# Pairing with a strand edge on a DUF1840 protein

This site, on a DUF1840 domain-containing protein from Pseudomonadota, posed a mixed chemical problem. A binder had to hydrogen-bond to a strand's backbone, cover greasy methionine and phenylalanine side chains, and accommodate both positive and negative charges nearby.

Target sequence: MMIVFRSEVGPDIMMFDEVAQHMMELMAKEKAGRGVVTVEQLPEAIARLKAAVAADRALHSESQSGDDGENQAPRVGTAQRALPLIELLEISLARQKPVLWGV

Starting 94-residue minibinder: ESEEERMLRTMDRLFGFMPEGEVERIAEAIESGEADDRDYQRAFRRIVREARANGGKVRIVDIESPSELEEFKRMLELYARYWRRRRRRRRRRQ

Modelled complex:
Amino acid sequence: MMIVFRSEVGPDIMMFDEVAQHMMELMAKEKAGRGVVTVEQLPEAIARLKAAVAADRALHSESQSGDDGENQAPRVGTAQRALPLIELLEISLARQKPVLWGV
Amino acid sequence: ESEEERMLRTMDRLFGFMPEGEVERIAEAIESGEADDRDYQRAFRRIVREARANGGKVRIVDIESPSELEEFKRMLELYARYWRRRRRRRRRRQ
Repeated sequence: MMIVFRSEVGPDIMMFDEVAQHMMELMAKEKAGRGVVTVEQLPEAIARLKAAVAADRALHSESQSGDDGENQAPRVGTAQRALPLIELLEISLARQKPVLWGV
Repeated sequence: ESEEERMLRTMDRLFGFMPEGEVERIAEAIESGEADDRDYQRAFRRIVREARANGGKVRIVDIESPSELEEFKRMLELYARYWRRRRRRRRRRQ
């Protein structure tokens, strides 16, 4: 099933349950169908997700000089799928609103 | 709220911004029983495109795994049956 991350500000972010649970894990949240990132927790959640994206990008940009067949698009790491959620969290932090899911 | 009610609410968010004719085409393809994984992936990409074009009120993260595709297929199959029932009620108004 899909999880919807939402705030009073910004767009709803919809993810399938598997990737949403991974986002919750990255934000140090319980993997549950219902939860919240409070305003006080937003800075750490954002920092954690950004760190995961940066690490994922570093792994996917590893040397591939021996691979002369760029036949498929770069693989999208699970952390890169966090980008829309990071944007929602940043908007929510700026406006001092929590982010919730499972309502 | 039951799990079914929550699922229908979620599906309304996914399809509420799509053209009615496009939803009908997807529903018909599912009911024929001939849709394959490529058909479902095309339907998902179309839904994502329409959501992005419709003012950005909803962002949908892409399918990247077989388990996510199977979950989407299940959701779409349930929605197609529900959509057909709602459409019959609308036709009776005419």

All structures and effects on binding described here were predicted by computer, not measured in a laboratory. Each design was compared with the parent, meaning the best design up to that point. Residues belong to the binder unless labelled as the target's.

## The binder's strand and fourth helix

The first design was I60->V + D62->M. Strand residue I60 had rested against target M14, and the loop backbone at D62 had hydrogen-bonded to target R81. For this binder, the pair was predicted to hinder binding. No reliable complex emerged, so the cause could have been valine's smaller surface, a disturbed loop, or both.

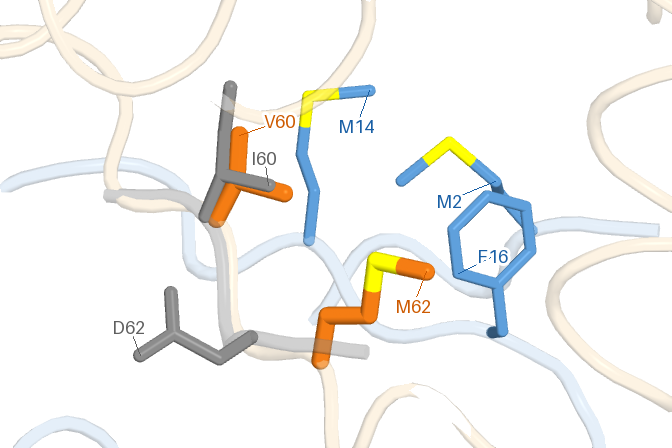
I60->V + D62->M near target M2, M14 and F16, with old side chains gray, new ones orange and target residues blue. Each close-up shows one of several predicted models, with close polar atoms joined by dashes; a bond that most other predictions lack is treated as absent in the text.

S67->L + F72->V altered the fourth helix, where S67 had hydrogen-bonded to target E18 and F72 had lain against target F16. Given these substitutions, the model expected diminished binding. Placement was uncertain, but leucine has no hydroxyl to donate a bond and valine has no ring to meet the target's.

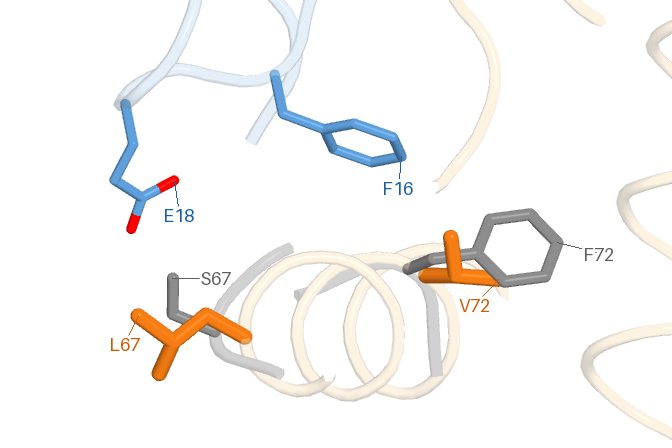
S67->L + F72->V beside target F16 and E18.

E68->D + E71->D shortened two acids that both touched target F16. E68 had also formed a salt bridge with target R81, close to the like-charged target E18, while E71 had packed against target M1 and bonded to its backbone. With this pair, the binder might well hold the target less avidly. The model found no dependable arrangement. Charge was conserved, suggesting that reach mattered at one position or both.

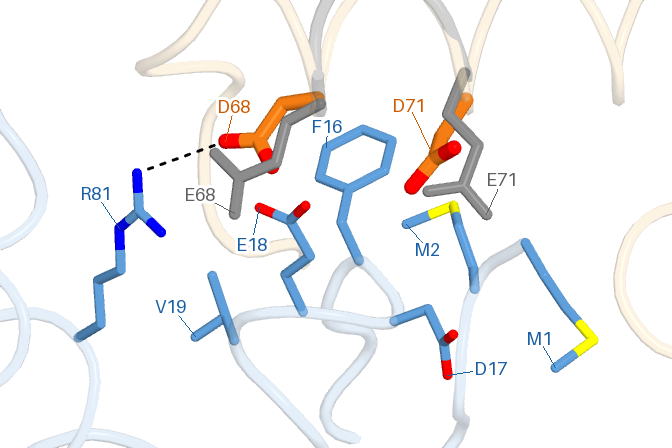
E68->D + E71->D among target M1, F16, E18 and R81.

## Around target R81

R59->Y + V61->D changed two residues that paired with the target's backbone. R59 had also touched target P11 and I13 and formed a salt bridge with target E87; V61 had touched target M15 and R81. The predicted consequence was strengthened binding, and this design became the parent.

The backbone pairing survived. Y59 lay against target I13 and P84, and D61 formed a salt bridge with target R81, while the bond from S67 to target E18 lapsed. A ring against proline and an acid beside arginine plausibly outweighed the lost interactions, though their shares could not be separated.

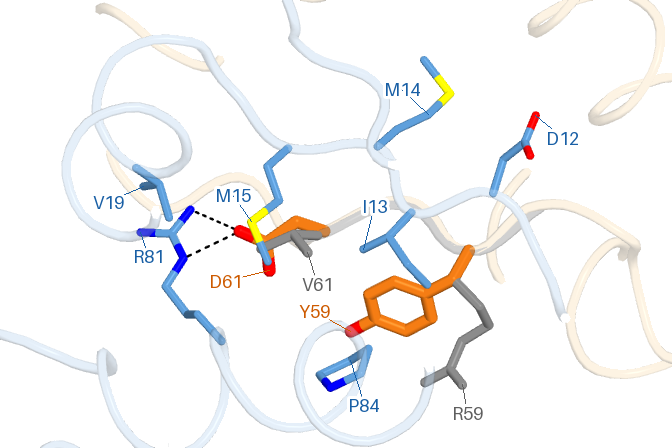
R59->Y + V61->D with target I13, M15, R81 and P84.

E68->P + F72->Y replaced two neighbors of target F16, the first also a salt-bridge partner of target R81. What this did, in the prediction, was reduce binding sharply, leaving no credible complex. Proline removes the charge and tends to break helices, and tyrosine may have brought a hydroxyl into a greasy contact.

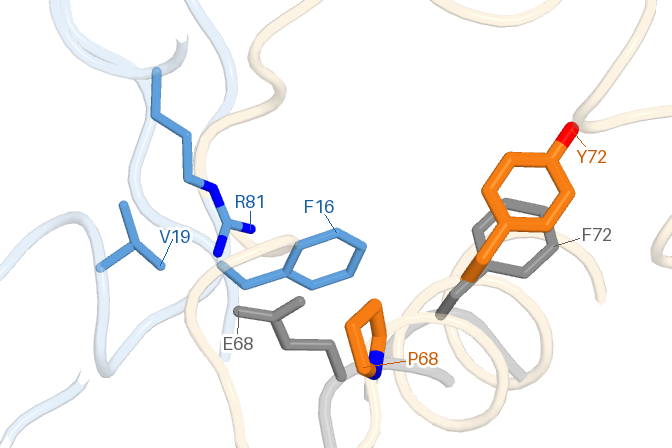
E68->P + F72->Y laid onto the parent's pose, near target F16, V19 and R81.

Next came R6->W + I60->F. In the first helix, R6 had touched target G102, while I60 now contacted target M2 and M14. For this binder, the pair was predicted to be roughly binding-neutral, and it was not carried forward. W6 added a hydrogen bond to the backbone of target G102, and F60 kept target M14 but lost target M2. Either both positions tolerated aromatic bulk or their effects cancelled.

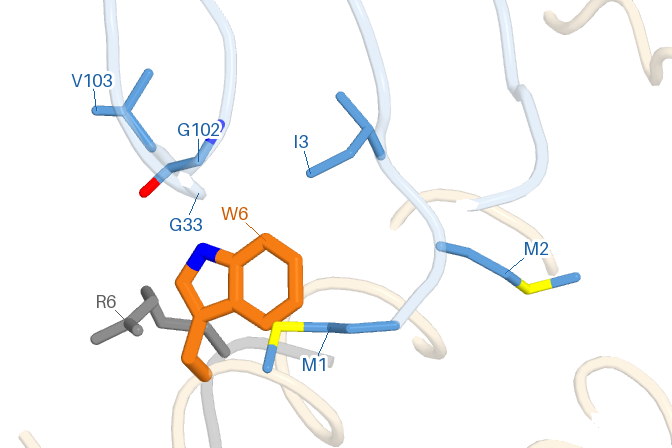
R6->W near target M1, G102 and V103, with the parent laid onto the new pose.

Y59->N + E68->W removed the ring against target I13 and P84 and the helix's salt bridge to target R81. Given this pair, the model expected greatly diminished binding and could not settle on a placement. Asparagine probably covered too little surface, and tryptophan offered bulk without a countercharge.

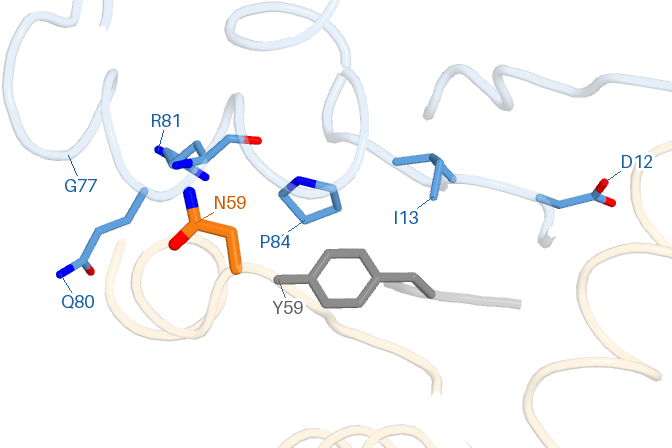
Y59->N laid onto the parent's pose, near target I13, R81 and P84.

D61->A + E68->F replaced both acids that had formed salt bridges with target R81. With these substitutions, the binder might well bind far less avidly. No trustworthy complex was obtained, but the likely cost was leaving that arginine without its acidic partners.

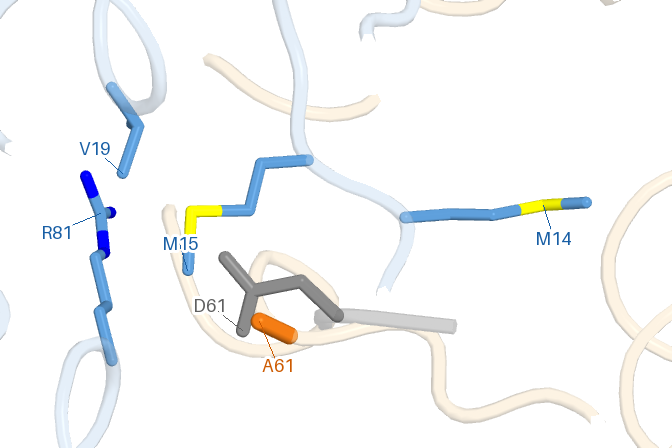
D61->A beside target M14, M15, V19 and R81.

F44->R + E68->D changed a third-helix residue that only grazed target F16 and the glutamate spanning target F16 and R81. The computed consequence was severely weakened binding, with the arrangement unresolved. The shorter acid may have fitted poorly, or arginine may have disrupted the binder's own packing.

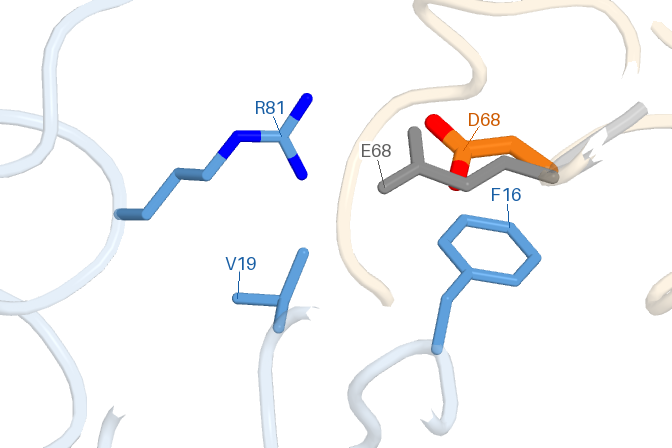
E68->D beside target F16, V19 and R81.

## The paired strands and their flanks

M11->F + Y59->F altered a first-helix residue with no persistent target contact and the tyrosine against target I13 and P84. What this was expected to do was reduce binding. Yet F11 reached target M14, and F59 kept the tyrosine's contacts. The contacts did not explain the decline, and it could not be pinned on the missing hydroxyl.

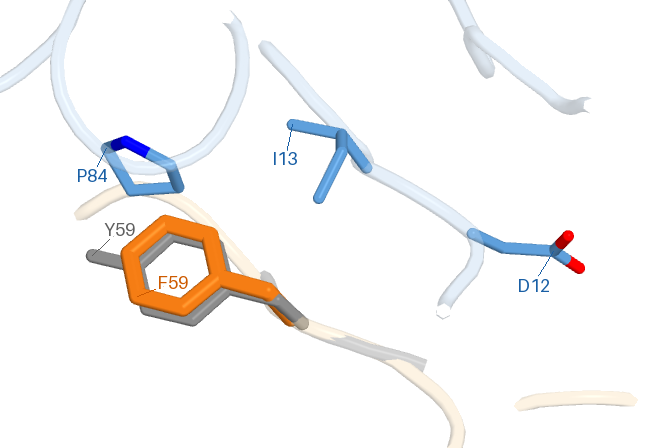
Y59->F with target D12, I13 and P84.

Y59->R + F72->R exchanged the rings against target P84 and F16 for arginines. For this binder, the pair was predicted to hinder binding badly. R59 touched target P11, I13 and P84 without regaining its original salt bridge, and R72 still met target F16. Charged groups probably suited these nonpolar surfaces less well than rings had.

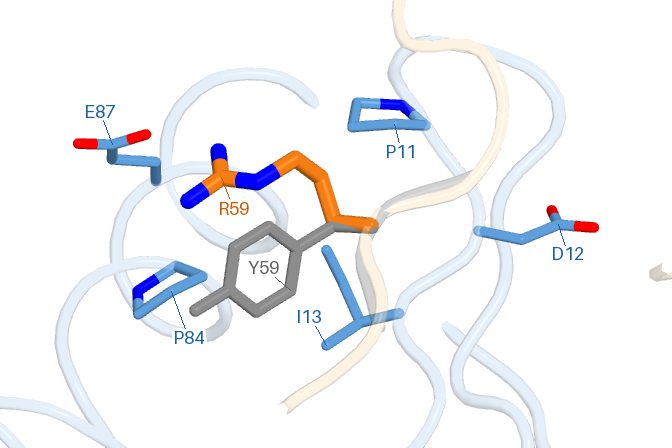
Y59->R with target P11, I13, P84 and E87.

In V58->A + S67->P, the strand's valine had contacted target D12 and M14, whereas the serine had only brushed target E18. Given this pair, the model expected much diminished binding and gave no firm placement. Alanine would cover less of the methionine, and proline may have distorted the fourth helix.

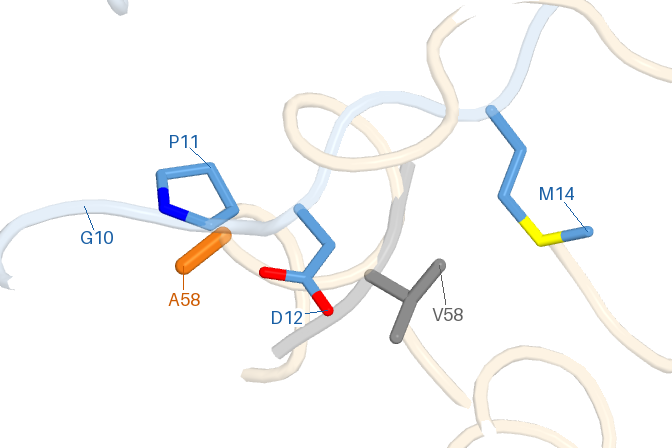
V58->A laid onto the parent's pose, near target P11, D12 and M14.

E3->D + I60->K changed residues that had leaned on target M1 and on target M2 and M14, respectively. With this pair, the binder might well bind much less avidly. Its position was undetermined. Since phenylalanine had seemed acceptable at 60, a lysine charge between methionines was the likelier problem.

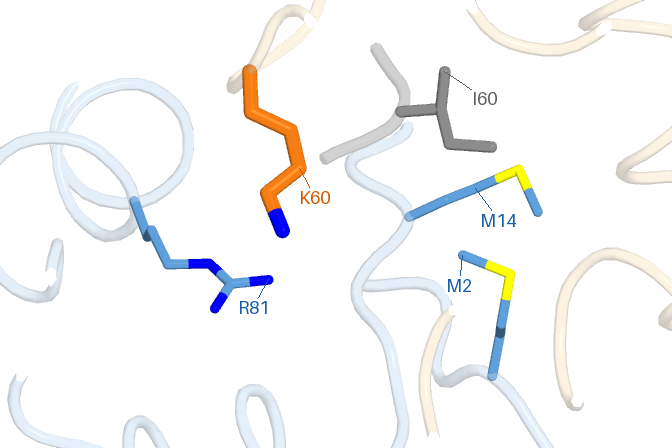
I60->K laid onto the parent's pose, near target M2, M14 and R81.

R6->M + E68->I replaced the contact with target G102 and the acid touching target F16 and R81. The predicted consequence was greatly weakened binding, without a convincing complex. Position 6 had already lost its charge in a neutral design, so suspicion fell on isoleucine, which cannot form a salt bridge.

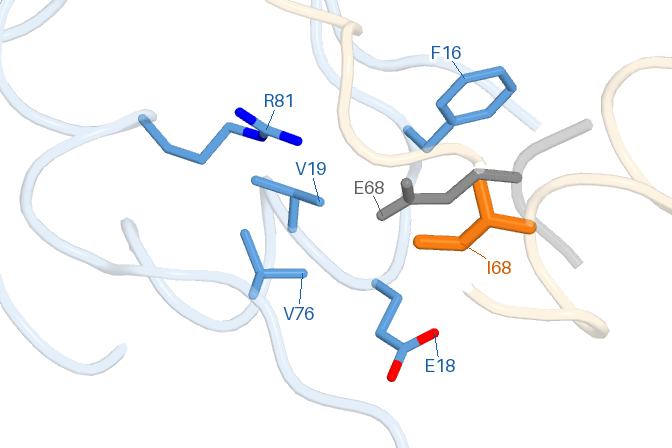
E68->I near target F16, E18, V19 and R81.

## The target's N-terminus and the F16 patch

T10->I + E71->D came next. T10 had touched target V4 and M14. E71 had packed against target M1, M2 and F16 and bonded to the backbone of target M2 and D17. What this pair was computed to do was boost binding, and it became the parent.

I10 only skimmed target M2, V4 and M14, and D71 retained just target F16. Elsewhere, L14 reached target M2, F44 met target F16 again, and S67 recovered its bond to target E18. The gain may have come from this resettling more than from either new side chain. It also suggested that position 68 had been the trouble when both acids were shortened.

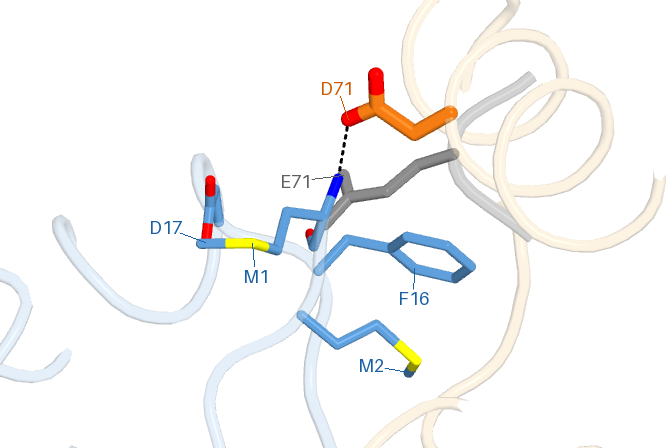
E71->D with target M1, M2, F16 and D17.

E5->A + V58->I changed a residue with no lasting target contact and the valine against target M14. For this binder, the pair was predicted to hinder binding. A5 stayed clear of the target and I58 kept target M14, but L14 lost target M2. The larger strand residue may have nudged the first helix.

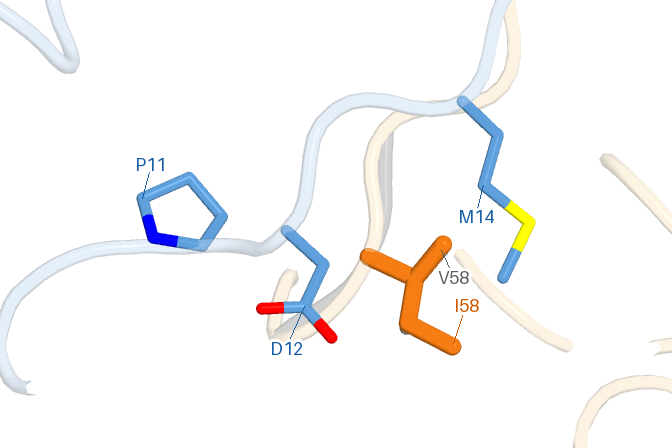
V58->I beside target P11, D12 and M14.

K57->G + E68->D altered a loop residue backbone-bonded to target D12 and the glutamate against target F16 and R81. Given this pair, the model expected strongly diminished binding. All those contacts persisted, but D68 sat close to target E18. Repulsion between the acids and glycine's flexibility were both plausible costs.

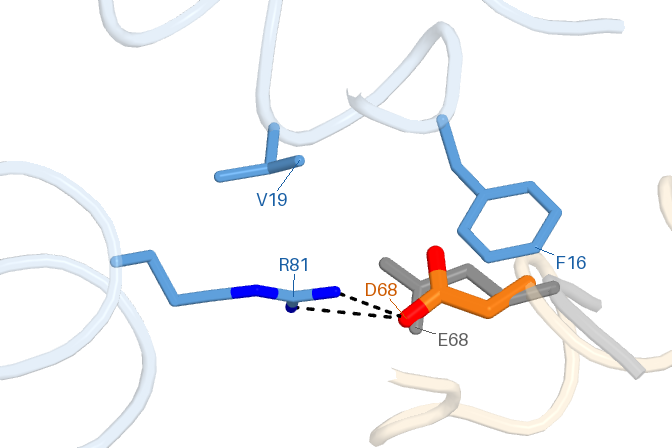
E68->D near target F16, V19 and R81.

In M7->Q + K57->L, the methionine had rested on target M1 and the lysine's backbone had bonded to target D12. With these substitutions, the binder might well bind far less avidly. Q7 kept target M1 and added a bond to the backbone of target M2. However, L57 disengaged and D61 lost its backbone bond to target M14, suggesting that the strand pairing had frayed at both ends.

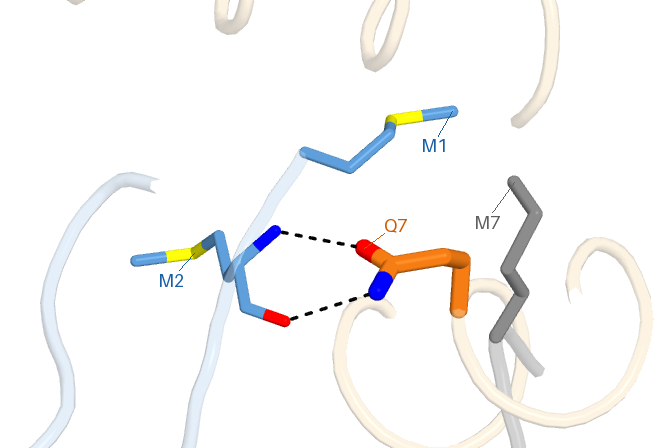
M7->Q beside target M1 and M2.

E68->D + M75->N changed the glutamate against target F16 and R81 and a methionine that had covered target M1 and M2. The predicted consequence was much weakened binding. D68 kept its salt bridge but again approached target E18, while N75 held its contacts and bonded to the backbone of target M2. That bond apparently could not repay the acid repulsion, the loss of greasy surface, or both.

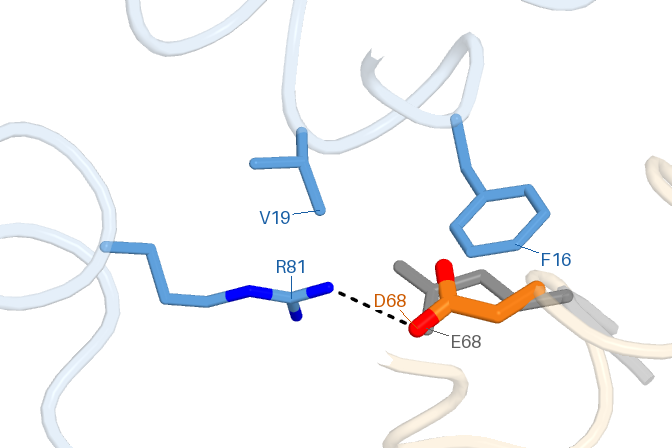
E68->D with target F16, V19 and R81.

## The interface as a whole

The best design carried T10->I + R59->Y + V61->D + E71->D. It was predicted to bind far better than the starting binder, with a confidently modelled interface.

Its sequence: ESEEERMLRIMDRLFGFMPEGEVERIAEAIESGEADDRDYQRAFRRIVREARANGGKVYIDDIESPSELEDFKRMLELYARYWRRRRRRRRRRQ

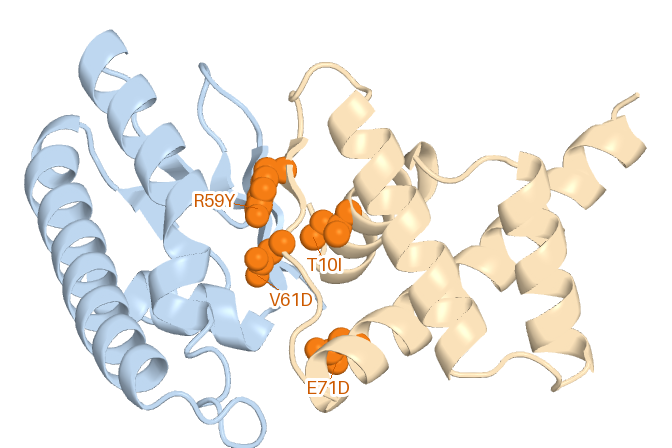
The final complex, with the target pale blue, the binder pale orange and side chains that differ from the start as orange spheres.

The predictions favored intact backbone pairing from binder positions 57, 59 and 61 to target D12 and M14, with tyrosine at 59 against target I13 and P84. They favored two acids at target R81, aspartate at 61 and glutamate at 68. Every design that replaced E68 fared worse, even with aspartate, although substitutions always came in pairs and none was tested alone.

The nonpolar surfaces were best matched by V58, L14 and a large hydrophobic residue at 60 over target M14, by F72 against target F16, and by M7 and M75 at the target's N-terminus. I10 and D71 were favored together. The models argued against positive charges at 60 or 72, prolines in the fourth helix, and trading methionine packing for an extra hydrogen bond.